Side-chain changes in a minibinder against a DUF3601 protein

The target is a DUF3601 domain-containing protein from Gammaproteobacteria.

Target sequence: MLSGVGIDRGYLQENYQIFEAGCSYRVLNGFSDYRRMRYKKGDELTFIGSNFVPYEDGLSLFFSFKGNERQIMLCVREGFQINIAHNLSSYFERVHSNPR

Starting binder sequence: MKSYEERKREGKKEWIRLGWLAMEYKEQGRGEEGKEAVRRFNQIAAEFPELLDEAISSMRENGLTFKQFWEEARRQ

Predicted complex (target, then binder):
């Protein structure tokens, strides 16, 4: 029972708006999440999955950043945060490994 | 066979019910049951990924609090 020990991925959506699990994204516009973590233009992250917790009004986007899991939490009752959550394509772009 | 739109409409009803249930369990101090409701909630959201985006957009455009949105949606 040691294989697969970790976070219960049953909580995570593998697709949300522009995000697909395993794909990488670059930050287009700097922002701070609900927990005041900053993400700056040019940061690159690989999407793991997302969830929403109704009693926290919390959309969480989980990424791998430099080999570490990072949680970007957006509280949708707050005006600034809901604008980010609604306009994710204004804050992230998909990064292609084979540029055209 | 049911169309995608019909399945989505039916799924949205359960998705809303589960969201409300999670909030009720949390308020009652039943955290583990609330977590299970959230898990099921997100499983439906994975099947119909536009549901949460549509809800967030509706809340933003109509000035609704999260509770107001879920209460109104529950009645439908």
């Amino acid at each position: 029972m040691l294989s697969g020990v970790g976070i219960d991925r049953g909580y995570l959506q593998e697709n949300y708006q522009i995000f697909e699990a395993g794909c990488s994204y670059r930050v287009l516009n700097g922002f701070s999440d609900y927990r005041r973590m900053r993400y700056k233009k040019g940061d690159e992250l690989t999407f793991i999955g997302s969830n929403f917790v109704p009693y926290e009004d919390g959309l969480s986007l989980f990424f791998s950043f430099k080999g570490n899991e990072r949680q970007i939490m957006l509280c949708v009752r707050e005006g600034f945060q809901i604008n980010i959550a609604h306009n994710l394509s204004s804050y992230f772009e998909r990064v292609h490994s084979n540029p055209r | 066979m049911k169309s995608y739109e019909e399945r989505k409409r039916e799924g949205k009803k359960e998705w809303i019910r589960l969201g409300w249930l999670a909030m009720e369990y949390k308020e009652q101090g039943r955290g583990e049951e609330g977590k299970e409701a959230v898990r099921r909630f997100n499983q439906i959201a994975a099947e119909f990924p536009e549901l949460l985006d549509e809800a967030i957009s509706s809340m933003r455009e109509n000035g609704l609090t999260f509770k107001q949105f879920w209460e109104e949606a529950r009645r439908q």

All structures and binding effects described here are predicted, and none has been measured.

The starting binder is the first baseline. V38W replaces a valine in its second helix that rests against target V53 and Y55. The binder bearing V38W is predicted to underperform the baseline. No reliable bound arrangement emerges, so the reason is uncertain, but the indole ring may be too bulky here.

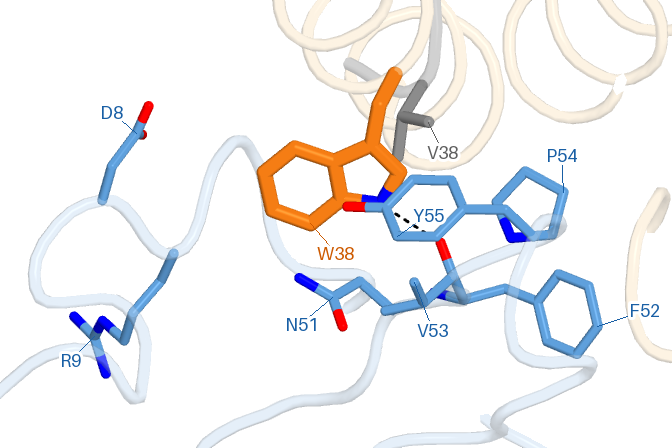
V38W, with the old side chain in gray, the new one in orange, and target residues including V53, P54 and Y55 in blue. In every panel, a dashed line is a polar contact in that particular model; only those that persist from model to model count as bonds in the text.

F41T changes a helix 2 phenylalanine that lies against target F52 and P54. The predicted verdict is a severely impaired binder. The variant cannot be placed with confidence; a small, polar threonine probably leaves these two nonpolar rings uncovered.

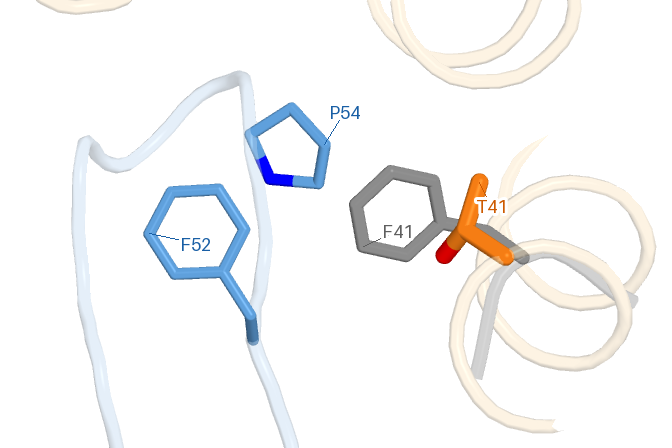
F41T beside target F52 and P54.

L52Y alters a helix 3 leucine that touches target Y16 and F52. This variant is expected to bind the target much worse. Its contacts are uncertain, but a rigid ring tipped with a hydroxyl may fit poorly where leucine meets the aromatic pair.

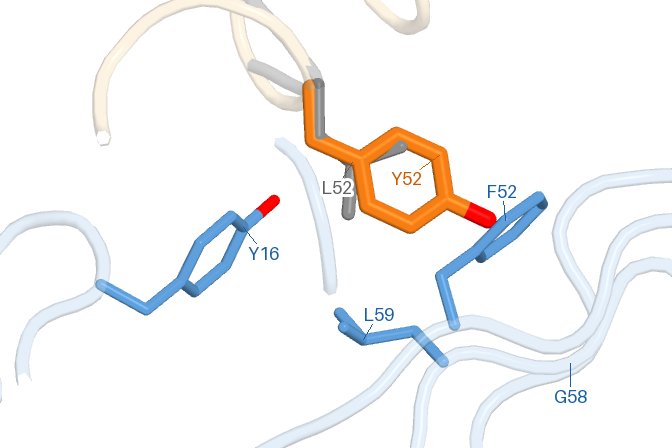
L52Y, laid onto the earlier design's pose, near target Y16, F52 and L59.

F66W enlarges a helix 4 residue that meets target F52, P54 and D57. When it is applied, predicted binding weakens. No dependable complex results, and the larger ring system may not fit the space that phenylalanine occupies.

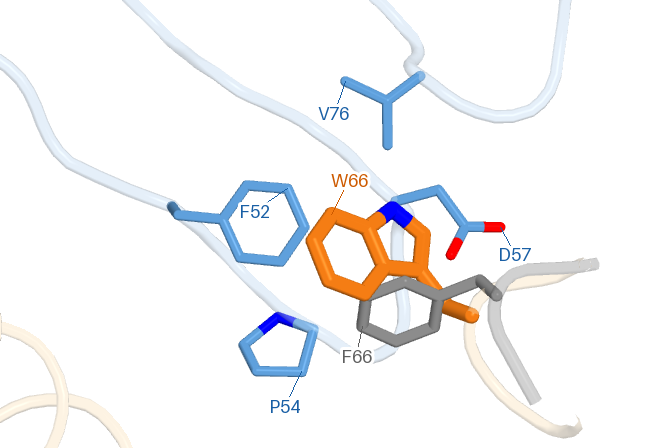
F66W, superimposed on the earlier design's pose, with target F52, P54 and D57.

K26R exchanges a helix 1 lysine that lies along target Y55. The binder bearing it is predicted to fall behind the baseline. Its placement is unresolved. Since the positive charge is retained, the broader tip of arginine may be the difficulty.

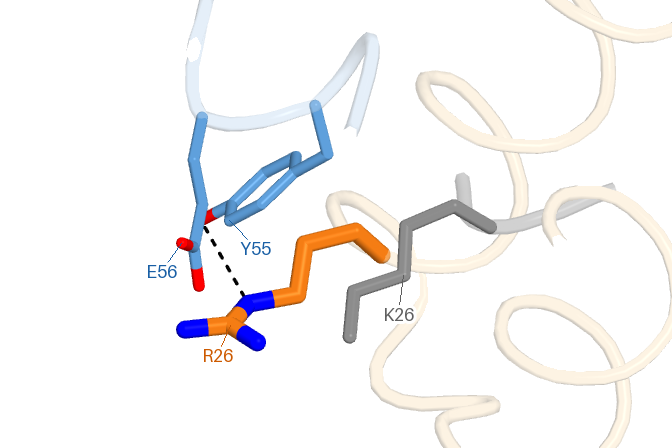
K26R near target Y55 and E56.

Q43M changes a helix 2 glutamine with no consistent target contact. The computed verdict is an improved binder, which becomes the baseline. M43 now rests on target Y11, and its flexible, sulfur-containing chain plausibly suits the aromatic ring. This apparently outweighs the loss of contacts between binder I56 and target V76, and binder F66 and target P54.

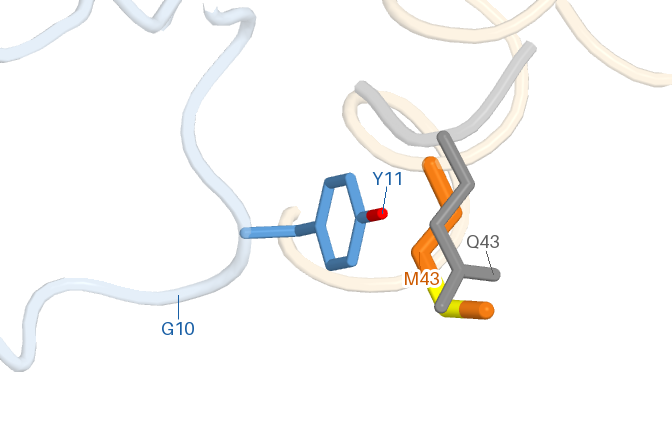
Q43M beside target G10 and Y11.

A22E+R60E replaces a helix 1 alanine touching target Y55 and a helix 3 arginine that hydrogen bonds to target N83 and leans on H86. The variant is expected to bind far worse. It has no trustworthy bound position. Partly burying either carboxylate could be costly, but the two effects cannot be separated.

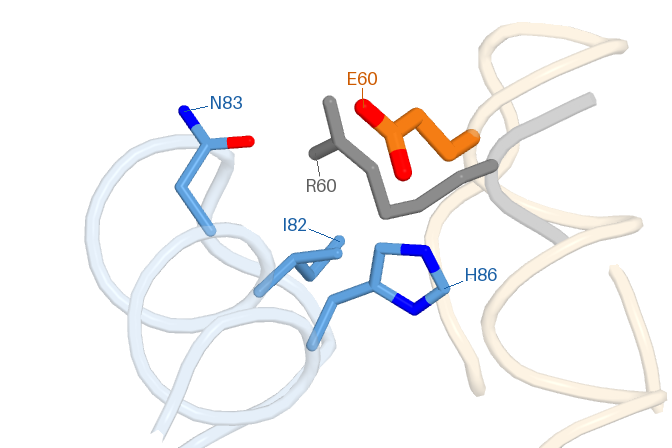
R60E with target I82, N83 and H86.

V38S changes the valine that, in this baseline, touches target V53, P54 and Y55. With it applied, modelled binding weakens sharply. The new contacts are unclear, but serine probably offers too little nonpolar surface. Together with V38W, this suggests a site for a modestly sized hydrophobic group.

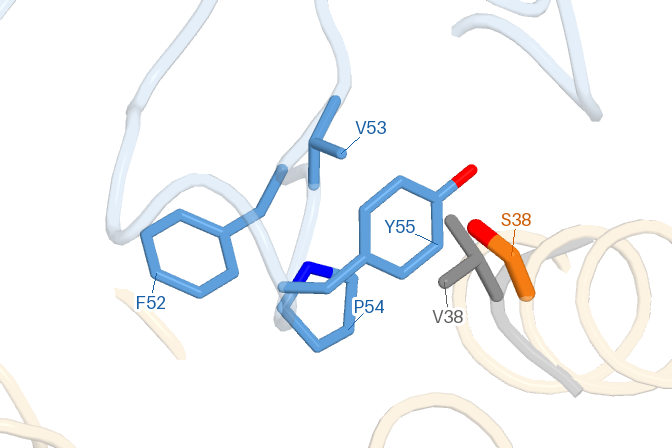
V38S beside target V53, P54 and Y55.

F41V+L52V shortens two binder residues that share target F52, with the first also touching target P54 and the second target Y16. This binder is predicted to underperform the baseline by a wide margin. No convincing complex forms, perhaps because one or both valines fall short of the target's rings.

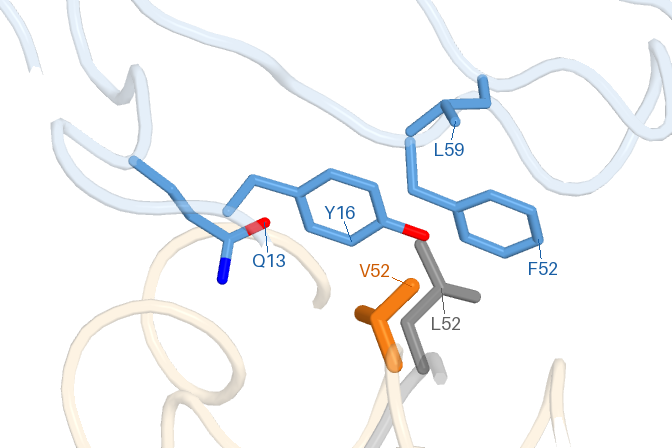
L52V near target Y16, F52 and L59.

R60V removes the arginine that reaches target N83 and H86. The predicted verdict is a better binder, and the change joins Q43M in the baseline. V60 gives up the hydrogen bond but nestles against target I82 and H86. A compact nonpolar group seems to suit this helical patch better than a long, charged one.

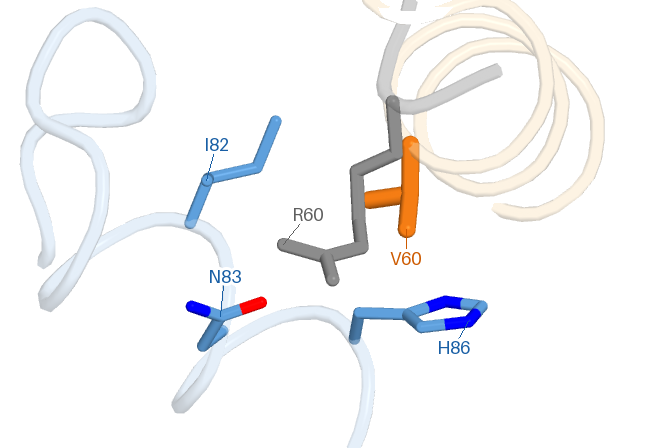
R60V beside target I82, N83 and H86.

L52Y is now applied to the updated baseline, where the leucine still touches target Y16 and F52. The variant is expected to bind much worse. Again it cannot be positioned reliably, which suggests a local mismatch that the changes at binder positions 43 and 60 do not relieve.

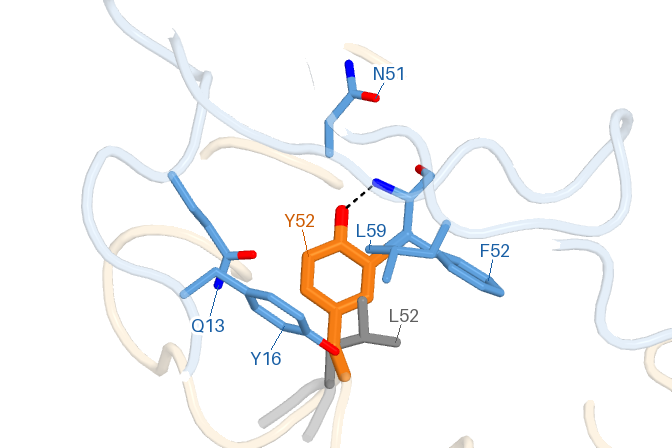
L52Y among target Q13, Y16, F52 and L59.

K26Q+F41K changes the lysine on target Y55 and the phenylalanine on target F52 and P54. When both are applied, computed binding weakens greatly. The bound geometry is uncertain. Placing a charge against nonpolar rings is a likely cost, consistent with F41T, although K26Q may contribute.

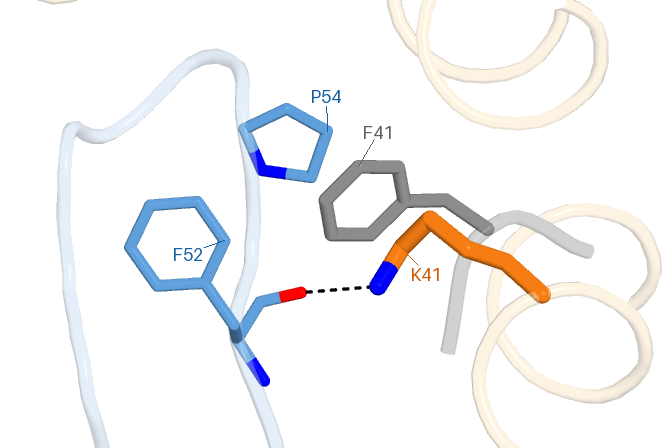
F41K next to target F52 and P54.

G34A+D53A replaces a helix 2 glycine that only grazes target Y55 and a helix 3 aspartate that touches target Y16 and Q17, hydrogen bonding to the latter. The binder bearing both is predicted to outperform the baseline, and takes its place. A34 now rests on target Y55, while A53 keeps both neighbours without the hydrogen bond. The added methyl group at position 34 may help, as may alanine's preference for helices, but neither change is tested alone.

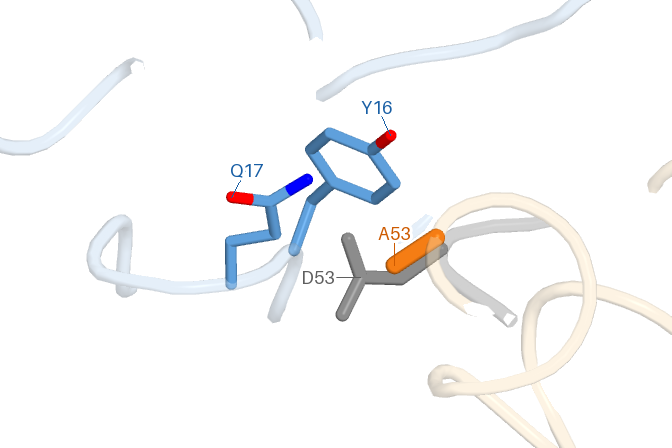
D53A with target Y16 and Q17.

V60A+W70L trims the valine on target I82 and H86 and replaces a helix 4 tryptophan that has no lasting target contact. The modelled verdict is an improved binder, and both changes carry forward. A60 keeps the same partners, and L70 still makes no regular contact. Binder V38 gains target P54, binder I56 gains target A85, and binder A53 loses target Y16. A backbone hydrogen bond to target Q13 passes from binder P49 to A45. The helices may be settling differently in response to either change.

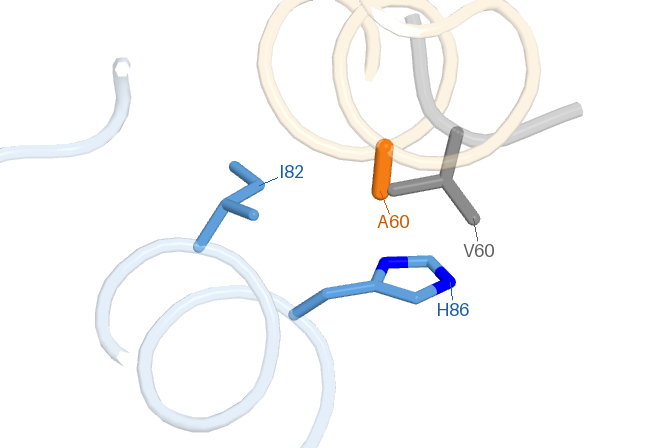
V60A beside target I82 and H86.

A60I enlarges the alanine facing target I82 and H86. The variant is expected to bind worse. I60 retains both contacts, but binder I56 shifts from target A85 and H86 to F52 and L59. Binder T65 meets target R77, and binder A45 loses its hydrogen bond to target Q13. The extra bulk probably nudges helix 3 out of its preferred seat.

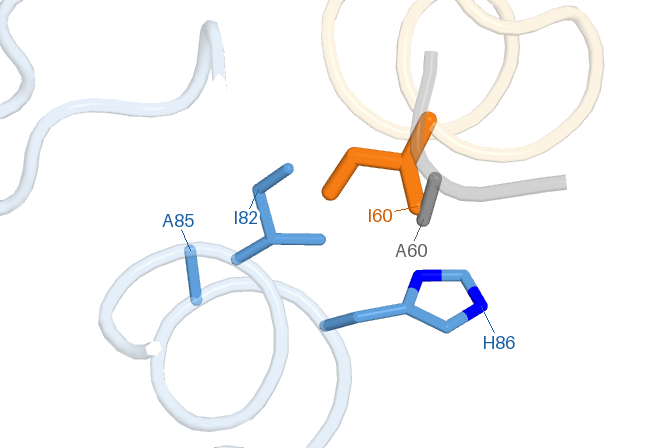
A60I near target I82, A85 and H86.

A22M+M43W enlarges the alanine on target Y55 and the methionine on target Y11. With this pair applied, predicted binding falls steeply. M22 adds target P54 and W43 stays on Y11, but binder V38, A46 and I56 lose target P54, Y11 and H86, respectively. Either larger side chain may prop the surfaces apart.

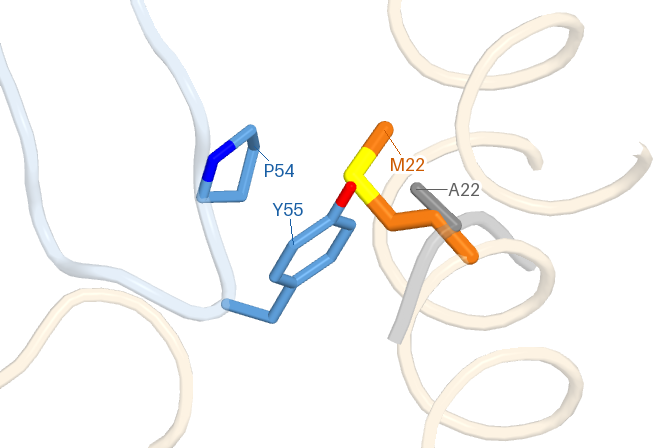
A22M beside target P54 and Y55.

A22L+P49I changes the same alanine on target Y55, along with a helix 3 proline that just brushes target Q13 and N15. This binder is predicted to trail far behind the baseline. L22 touches target P54 and Y55, and I49 has no stable partner. Binder T65 gains target R77, but binder A34 and V38 lose target Y55 and P54, respectively. Crowding at position 22 is again plausible, although removing the proline could also disturb helix 3.

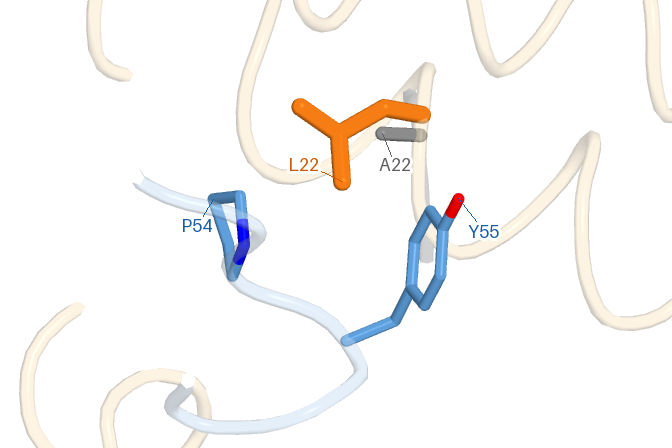
A22L with target P54 and Y55.

N42Y+A45H alters two helix 2 residues. N42 touches target Y11 and N51 and hydrogen bonds to the backbone of target F52, while A45 makes a backbone hydrogen bond to target Q13. The computed verdict is a greatly impaired binder. Y42 keeps those interactions and adds packing against target F52, and H45 both touches and hydrogen bonds to target Q13. These local contacts do not explain the result. The cost may lie elsewhere, as binder A34, V38 and A46 lose target Y55, V53 and Y11, respectively.

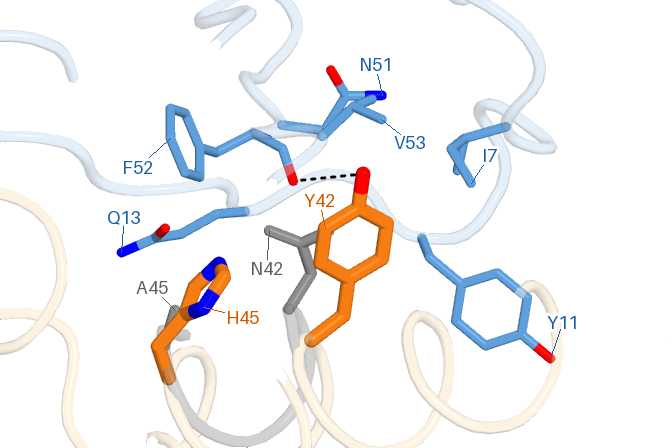
N42Y+A45H among target Y11, Q13, N51 and F52.

I56M+A60L changes the helix 3 isoleucine on target A85 and H86 and the alanine on target I82 and H86. The variant is expected to bind far worse. M56 trades target A85 for V76, and L60 retains only target H86. Binder N42 and A46 lose target Y11, and binder A45 loses its bond to target Q13. One or both longer side chains may tilt the binder.

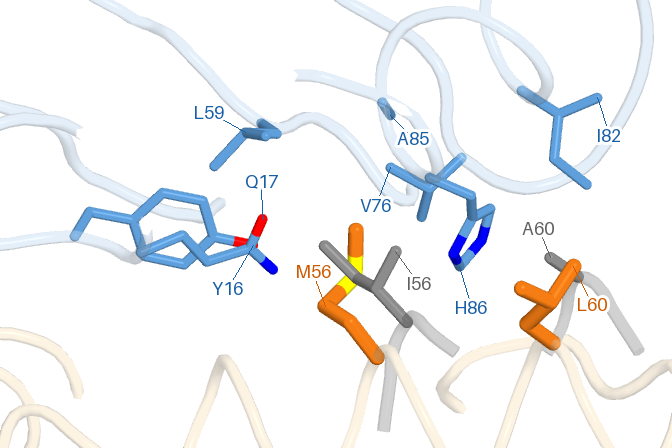
I56M+A60L near target V76, I82, A85 and H86.

The best design carries G34A+Q43M+D53A+R60A+W70L. Its interface is confidently modelled, and it is predicted to bind far better than the start.

Final binder sequence: MKSYEERKREGKKEWIRLGWLAMEYKEQGRGEEAKEAVRRFNMIAAEFPELLAEAISSMAENGLTFKQFLEEARRQ

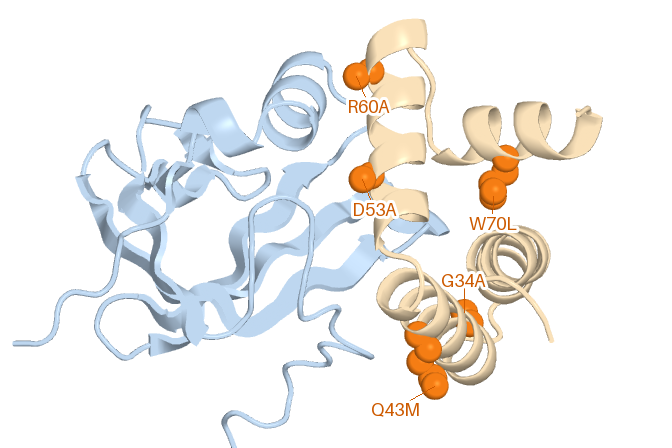
The final complex, with the target in pale blue, the binder in pale orange, and side chains that differ from the start as orange spheres.

The predictions favor a closely fitted nonpolar cover over target F52, V53, P54 and Y55. Its centre is the binder's valine at 38, phenylalanines at 41 and 66, and leucine at 52, with A22, M23, K26 and A34 gathered around target Y55. They also favor methionine at binder position 43 against target Y11, and a small nonpolar residue at 60 against target I82 and H86. The best design keeps binder I56 on that same target helix, along with hydrogen bonds from binder N42, A45, S57 and F66 to target F52, Q13, H86 and D57, respectively.

The predictions disfavor polar residues at binder positions 38 and 41, bulkier aromatics at 38, 52 and 66, arginine at 26, and large side chains at 60. Enlarging 22, 42 or 45 also looks unfavorable, though that evidence comes only from paired changes. An added local contact appears worthwhile only when the rest of the interface stays largely seated.